The target is a TonB family C-terminal domain-containing protein from Sphingomonas.

Target sequence: MGSLMLVALAGAAVTYSGPTPIGDPLTWISWADYPSAALNAAKEGRTEIEISVDPTGHAARCRTVTSSGVTILDQMACAAFARRGKWEPTLDMAGKPIFAIYRQRVSWRLGNGQREAAITPPDMEVEVAKLPVPAADAKVVVRQIQRSDGSQETCDVVKPSPSAALNRAAYTVGAQLTATEPIGDAAGQLVRGARWRTIEFVEKGATPPSK

Starting nanobody, numbered sequentially like the target: QVQLVESGGGLVQPGGSLRLSCAASGSISSIFAMGWYRQAPGKQRELVAHITSGGSTNYADSVKGRFTISRDNAKNTVYLQMNSLKPEDTAVYYCNEMGRYRLGSGYIPVDIGDSWGQGTQVTVSS

Structure prediction before any mutation:
Amino acid sequence: MGSLMLVALAGAAVTYSGPTPIGDPLTWISWADYPSAALNAAKEGRTEIEISVDPTGHAARCRTVTSSGVTILDQMACAAFARRGKWEPTLDMAGKPIFAIYRQRVSWRLGNGQREAAITPPDMEVEVAKLPVPAADAKVVVRQIQRSDGSQETCDVVKPSPSAALNRAAYTVGAQLTATEPIGDAAGQLVRGARWRTIEFVEKGATPPSK
Amino acid sequence: QVQLVESGGGLVQPGGSLRLSCAASGSISSIFAMGWYRQAPGKQRELVAHITSGGSTNYADSVKGRFTISRDNAKNTVYLQMNSLKPEDTAVYYCNEMGRYRLGSGYIPVDIGDSWGQGTQVTVSS
């Protein structure tokens, strides 16, 4: 019974948004974290968690934003990342450390070697008639700094696509997105902070990815 | 891949009118939204008006009340009726397809222009 039989790994480097992790997020959760009750019942699933990262780069709170359907798997994903996670402090435009939202998908799998790249849904999908770049390159990441009431203070493109037109469109879309989910500290008080949004451009009539 | 050709520009006196046409090589009935843009010498291209497939229209403040955008799906053409023209309306006018994104229960058009036609020159001169 080797480690190849149990894979409780997130594709953390490709399935997160938010502040830069210090170290490799794949080391923050392992097969040893697989809850015994879920392991014995052969339960699998994918959890998406959201962590409020404080200005010193530590987890202030964690919540499940998309359940795996198995509560103990969701709880363990939060516990592992909240306990072991460390991030580079997020700085505003003036260089001041602020809160930031980190989002991570965690895949709980019992299987040997089979690993699909986790498909992270975008925060916004923009339909176009024709992509000016291959679909794999048609993503833009923007960063919003939000006031404590959730209103937008700034929006900037932080990970551009190869297309200047798509980058301009992503800025426009990001600038019009208002925060419906304010950022909270450990006590749940609303705070100023940063949120990353992924804008994905898709051609009209494109087949959605399965599962 | 719909090709778009602008026409109908010309020289007109202040207070005059022109109608621009944006003729498509194929059906426009499934196009999310169409926009008219203009670019004056030394300035950035700006969105002037757009019309959605559902018929909703929007106008820049500088042209509101003077310009009217419309579409004719049977002719695969989008029009810009320009009335009460002013010297500051002098520009090359372009049309282009717009993208869209969902916000709540509705779709919002967004400018995604990455390639442009020749445009049609509008000159308003006293």
């Amino acid at each position: 019974m080797g480690s190849l039989m149990l894979v409780a790994l997130a594709g953390a480097a490709v399935t997160y948004s938010g502040p830069t992790p210090i170290g490799d997020p794949l080391t923050w959760i392992s097969w040893a974290d697989y809850p015994s009750a879920a392991l014995n019942a052969a339960k699998e699933g994918r959890t998406e968690i959201e962590i409020s990262v404080d200005p010193t780069g530590h987890a202030a709170r964690c919540r499940t934003v998309t359940s795996s359907g198995v509560t103990i798997l969701d709880q363990m994903a939060c516990a592992a990342f909240a306990r072991r996670g460390k991030w580079e402090p997020t700085l505003d435009m003036a260089g001041k450390p602020i809160f930031a939202i980190y989002r991570q998908r965690v895949s709980w799998r019992l299987g040997n070697g089979q690993r699909e790249a986790a498909i992270t849904p975008p925060d916004m999908e923009v339909e176009v008639a024709k992509l000016p770049v291959p679909a794999a390159d048609a993503k833009v990441v923007v960063r919003q700094i939000q006031r404590s009431d959730g209103s937008q203070e700034t929006c900037d493109v932080v990970k551009p696509s190869p297309s200047a037109a798509l980058n301009r469109a992503a800025y426009t879309v990001g600038a019009q997105l208002t925060a419906t989910e304010p950022i909270g500290d450990a006590a749940g008080q609303l705070v100023r902070g940063a949120r990353w949004r992924t804008i994905e451009f898709v051609e009209k009539g494109a087949t959605p990815p399965s599962k | 891949q719909v090709q778009l050709v602008e026409s109908g520009g010309g020289l007109v006196q202040p207070g005059g009118s022109l109608r621009l046409s944006c003729a498509a090589s194929g059906s426009i009935s499934s196009i999310f939204a169409m926009g008219w843009y203009r670019q004056a010498p030394g300035k950035q291209r700006e969105l002037v008006a757009h019309i959605t497939s559902g018929g909703s229209t929007n106008y820049a403040d500088s042209v509101k009340g003077r310009f009217t955008i419309s579409r004719d799906n049977a002719k695969n053409t989008v029009y810009l009726q320009m009335n009460s023209l002013k010297p500051e309306d002098t520009a090359v006018y372009y049309c282009n397809e717009m993208g869209r994104y969902r916000l709540g229960s509705g779709y919002i058009p967004v400018d995604i222009g990455d390639s442009w036609g020749q445009g049609t020159q509008v000159t308003v001169s006293s």

All structures and binding effects described here are computed predictions, not laboratory measurements.

## Mutant 1: Y107H/D114E

In the binder's CDR3, Y107 grazes target E127, and D114 grazes target P132 and A165. When Y107H/D114E is introduced, predicted binding is essentially unchanged, so the starting nanobody remains the working design. The longer E114 rests against P132 and A165, but binder G113 loses its backbone hydrogen bond to target R168. Gains and losses may cancel.

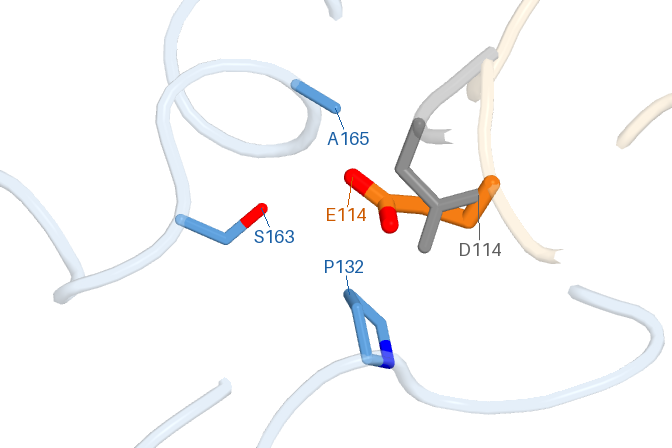
D114E near target P132, S163 and A165, with the old side chain gray, the new one orange and target residues blue. Throughout, dashed lines are the polar contacts of just the one model drawn; only those that persist from model to model count as bonds in the text.

## Mutant 2: L103N/I112R

In CDR3, L103 brushes target L177 and I112 lies against target V128. L103N/I112R presumably makes the binder far inferior to the working design. No reliable pose emerges, but a long, charged arginine seems poorly suited to a hydrophobic contact with valine.

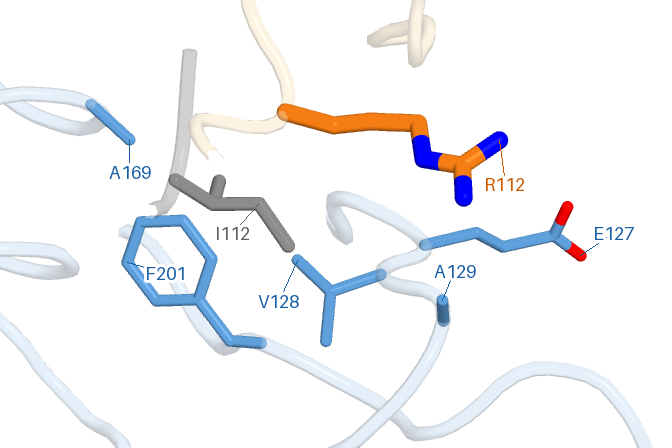
I112R with target E127, V128, A129, A169 and F201.

## Mutant 3: G99H/R100Y

Binder G99 skims target E127 and V128, while R100 holds E127 through a salt bridge and a backbone-to-backbone hydrogen bond. The G99H/R100Y variant is a much weaker predicted binder than the working design. Its placement is uncertain. Tyrosine cannot form the salt bridge, and histidine may crowd the space glycine leaves.

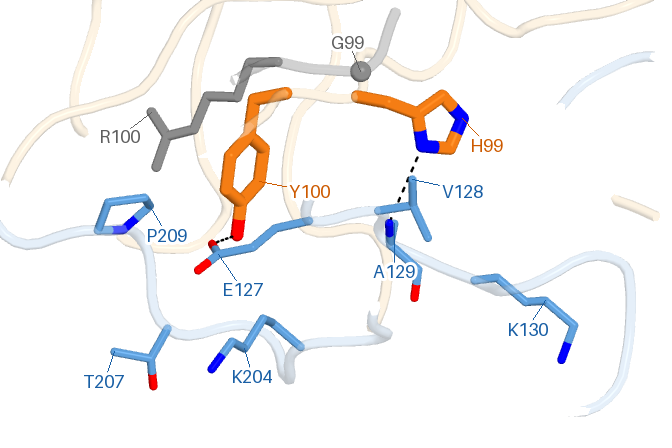
G99H/R100Y with target E127, V128 and neighboring residues.

## Mutant 4: I31F/F32Y/I112V

In CDR1, I31 grazes target K204 and F32 grazes target E127 and K204; in CDR3, I112 contacts target V128. With I31F/F32Y/I112V, predicted binding improves, and this becomes the working design. Y32 hydrogen-bonds to E127 and settles against E127, V128 and K204. V112 keeps the V128 contact, and F31 finds no lasting partner. Tyrosine is the likeliest contributor, though the edits are not tested separately.

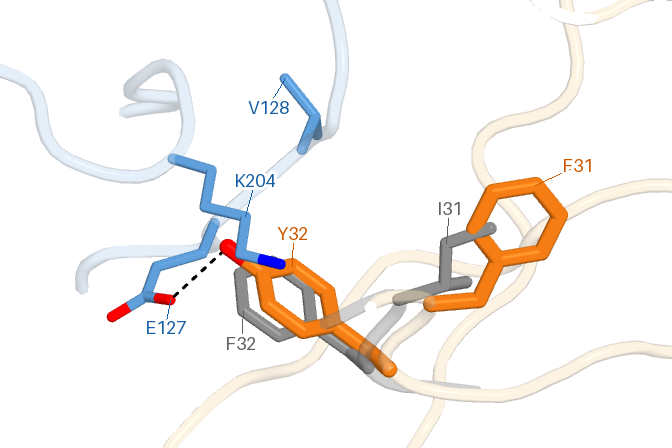
I31F/F32Y with target E127, V128 and K204.

## Mutant 5: Y32S/Y101N/V110L

Binder Y32 spans target E127, V128 and K204; Y101 covers target M124, V126 and V173; V110 meets target A169, T172 and V173. Y32S/Y101N/V110L is expected to make binding far poorer. The pose shifts: S32 keeps only the E127 hydrogen bond, N101 touches only M124, and L110 meets V126 and A169. A new salt bridge from binder R102 to target E125 apparently cannot replace the lost aromatic packing.

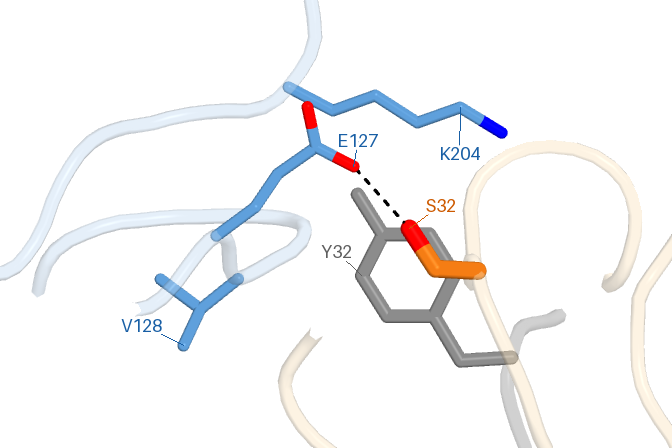
Y32S with target E127, V128 and K204.

## Mutant 6: S30R/R102P

The backbone of binder S30 hydrogen-bonds to target K204, and R102 brushes target M124 and E125. Set against the working design, S30R/R102P is a much weaker binder in the model. No dependable pose is found. Arginine may repel K204, or proline may distort CDR3.

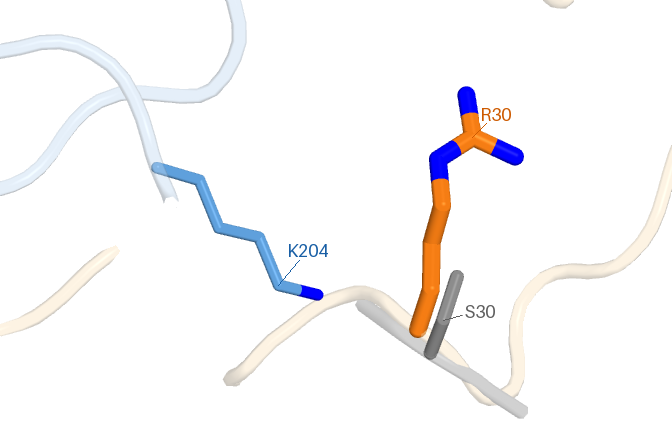
S30R near target K204, with the variant laid onto the earlier pose.

## Mutant 7: P109F/G113S

In CDR3, P109 has no persistent target contact, and G113 skims target A165 and R168. Introducing P109F/G113S strengthens predicted binding, and both edits join the working design. F109 stays uninvolved, but the S113 backbone hydrogen-bonds to R168. Binder D114 gains a hydrogen bond to the A165 backbone, and F31 reaches target A129. The pair may favor a loop shape that better fits the target's helix.

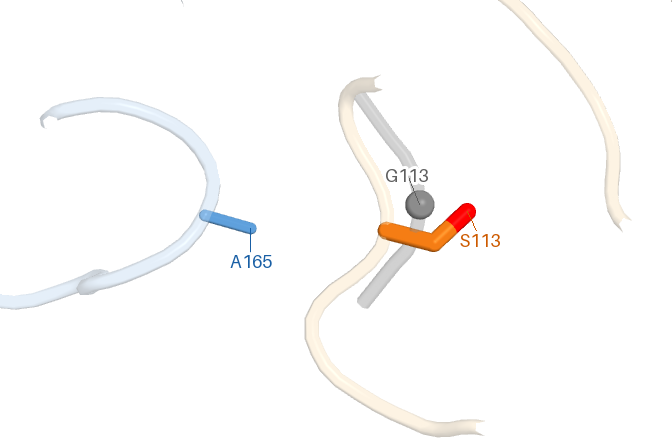
G113S beside target A165.

## Mutant 8: F31R/L103R

Binder F31 rests on target A129, and L103 grazes target M124. F31R/L103R presumably leaves binding far below that of the working design. R31 still meets A129 and R103 brushes target Q176, but binder S30 and Y32 release target K204, and S113 releases target R168. Added positive charge may be unwelcome near these basic residues.

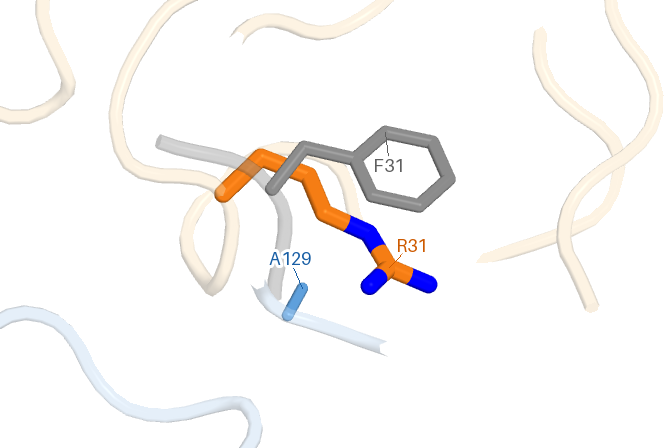
F31R beside target A129.

## Mutant 9: Y32R/R100I

Binder Y32 and R100 both grip target E127. The Y32R/R100I variant is predicted to bind much more weakly. The binder moves, leaving I100 against the target's I29, S30 and W31, and R32 grazing the target's N112. Removing both partners of E127 probably unmoors it.

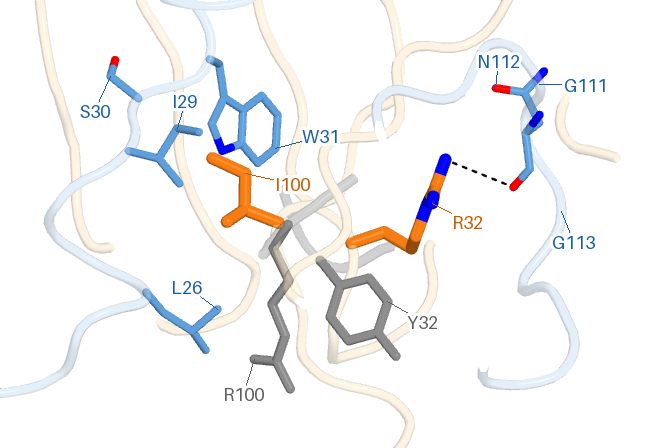
Y32R/R100I near target I29, S30, W31 and N112, with the old binder laid onto the new pose.

## Mutant 10: S105G/I108Q

Neither S105 nor I108 in CDR3 makes lasting contact with the target. When S105G/I108Q is introduced, computed binding improves, and the working design takes both edits. The new residues also stay clear, while binder D114 trades a hydrogen bond to target S163 for a salt bridge with target R168. The effect is likely indirect, perhaps through loop shape.

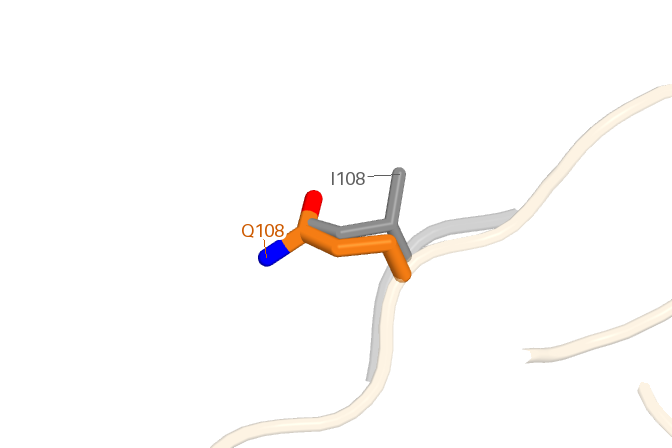
I108Q, with no target residue close enough to draw.

## Mutant 11: G54D/R100Y/Y107H

G54 in CDR2 has no regular partner, while binder R100 pairs with target E127 and Y107 brushes it. G54D/R100Y/Y107H is expected to make the binder far inferior. Y100 keeps the backbone hydrogen bond, and all the new residues approach target P209. These contacts with the target's tail seem a poor exchange for the lost salt bridges to target E127 and R168.

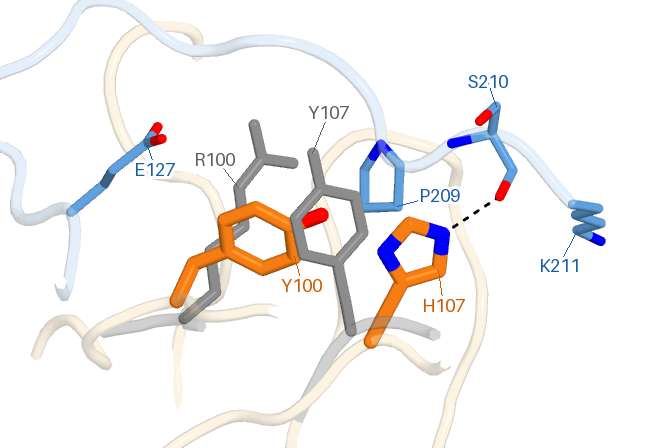
R100Y/Y107H with target E127, P209, S210 and K211.

## Mutant 12: Y32F/R100K/D114Y

Binder Y32 lies across target E127, V128 and K204, R100 pairs with E127, and D114 engages target A165 and R168. Y32F/R100K/D114Y is a weaker predicted binder than the working design. F32 preserves the packing, and K100 keeps the salt bridge with less surface contact. Y114 touches only target P132, so losing aspartate's polar bonds is a plausible cause.

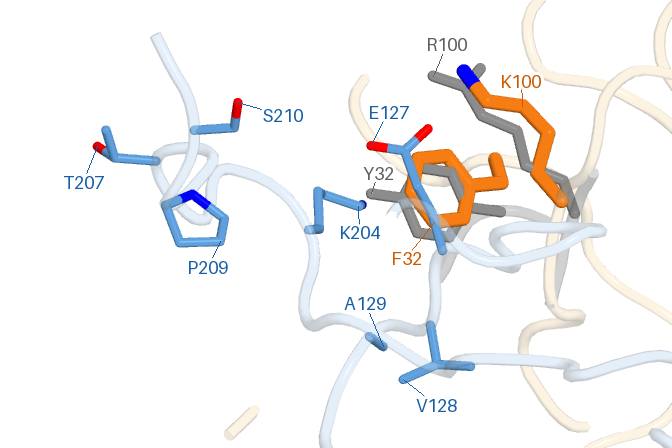
Y32F/R100K with target E127, V128, A129 and K204.

## Mutant 13: S29I/L103Y

S29 in CDR1 has no stable contact, and binder L103 leans on target Q176. Introducing S29I/L103Y weakens modelled binding. I29 stays free, while Y103 contacts target M124, Q176 and L177 and hydrogen-bonds to the backbone of target Q176 and T178. However, binder F31 leaves target A129, and D114 loses its bonds to target A165 and R168. A local gain may cost more elsewhere.

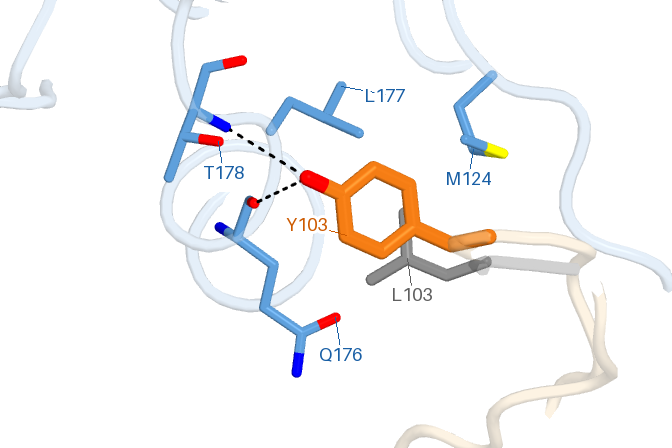
L103Y with target M124, Q176, L177 and T178.

## Mutant 14: R100E/R102Q

Binder R100 forms its salt bridge with target E127, and R102 skims target M124. R100E/R102Q presumably makes binding far worse. The backbone hydrogen bond survives and Q102 still skims M124, but E100 puts negative charge beside E127, and binder Y32 loses contact with that glutamate. Repulsion is the likely culprit.

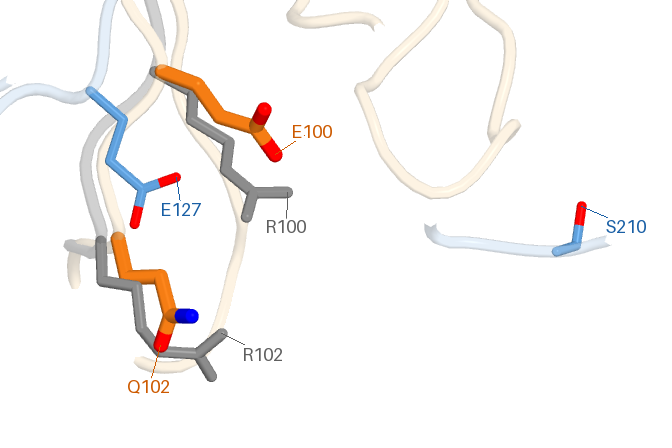
R100E/R102Q with target E127 and S210.

## Mutant 15: S53G/G54S/G99S

S53 and G54 in CDR2 do not engage the target, while binder G99 grazes target V126 and E127. The S53G/G54S/G99S variant is predicted to be a much weaker binder. S99 hydrogen-bonds to the E127 backbone and meets target V128, but the pose shifts, pulling binder F31 off target A129 and Y32 off V128. Even a small side chain may be too much at position 99.

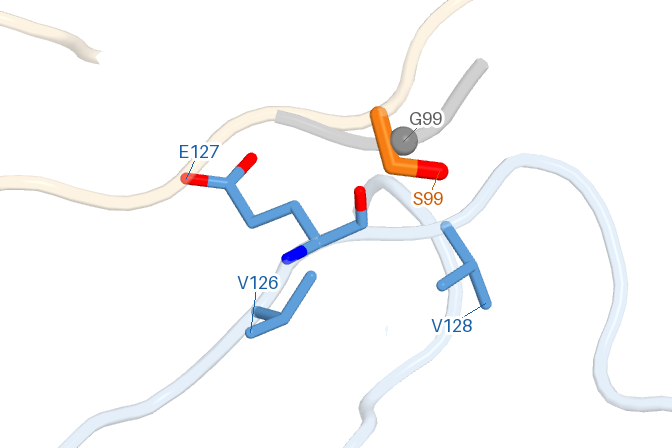
G99S with target V126, E127 and V128.

## Mutant 16: S29W/R102G

Binder S29 lacks a consistent partner, and R102 only brushes target M124. With S29W/R102G, predicted binding falls sharply. W29 reaches target P208 and P209, while binder R100 fits less closely against target E127 and D114 loses its salt bridge to target R168. Glycine may loosen CDR3, or tryptophan may tilt the binder.

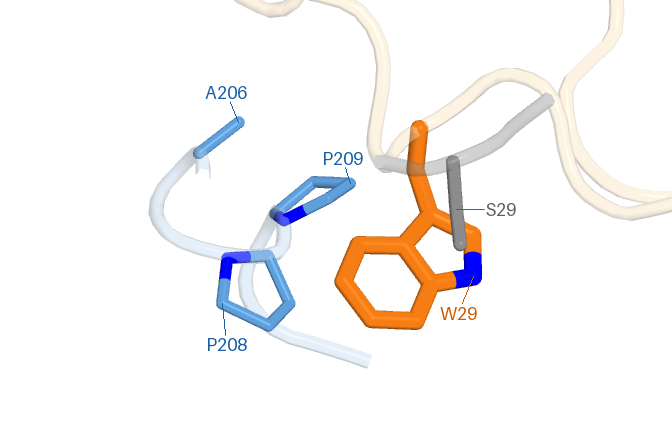
S29W with target A206, P208 and P209.

## Mutant 17: Y32N/R100V/V112P

Binder Y32 covers target E127, V128 and K204, R100 holds E127, and V112 touches V128. Y32N/R100V/V112P is expected to make the binder far inferior to the working design. No trustworthy pose results, probably because the ring and the charge that engage this strand disappear together.

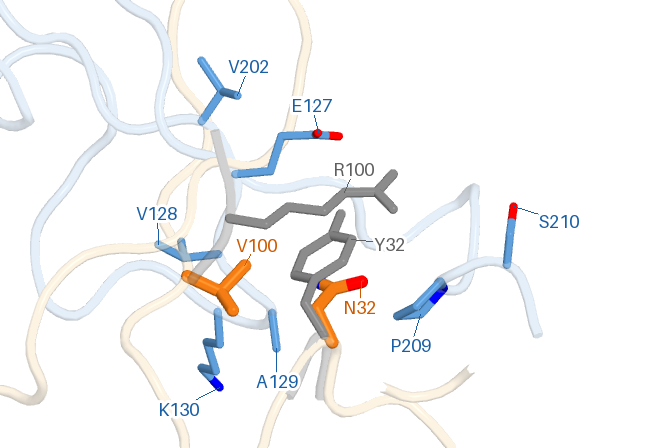
Y32N/R100V near target E127 and V128, with the variant laid onto the earlier pose.

## What the target wants

The best design is mutant 10, carrying I31F/F32Y/S105G/I108Q/P109F/I112V/G113S. It is predicted to bind far better than the starting nanobody, with a confidently modelled interface.

Final sequence: QVQLVESGGGLVQPGGSLRLSCAASGSISSFYAMGWYRQAPGKQRELVAHITSGGSTNYADSVKGRFTISRDNAKNTVYLQMNSLKPEDTAVYYCNEMGRYRLGGGYQFVDVSDSWGQGTQVTVSS

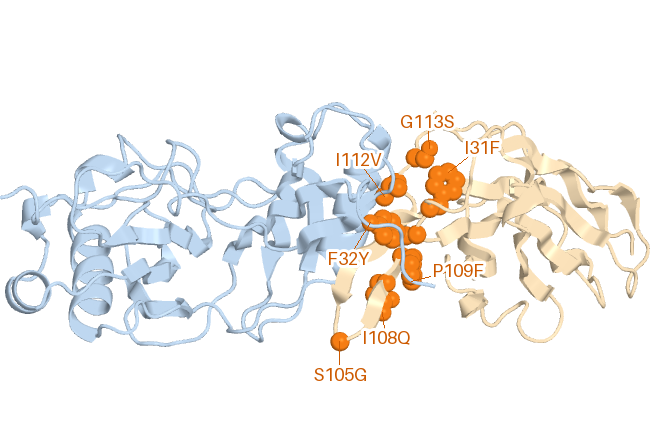
The final complex, with the target pale blue, the binder pale orange and side chains that differ from the start as orange spheres.

The predictions favor a binder that spans the target's M124–V128 strand and the neighboring helix. On the strand, they favor arginine at binder position 100, pairing with target E127 through both charge and backbone. Tyrosine at 32 covers target E127, V128 and K204, with F31 beside it on target A129.

Between strand and helix, the favored side chains are aromatic or nonpolar. Binder Y101 covers target M124, V126 and V173 and hydrogen-bonds to target Q176, where L103 also rests. Compact V110 meets target A169 and T172, and V112 meets target V128. At the helix's start, acidic binder residues D111 and D114 pair with target R168.

Since edits come in groups, individual blame remains an inference. Still, the predictions argue against removing the positive charge at binder position 100, losing the rings at 32 and 101, enlarging G99, or placing arginine or proline at 112. Every mutant replacing R102 or L103 also fares worse. New contacts, including those with the target's tail, do not appear to pay when the grip on target E127 or R168 loosens.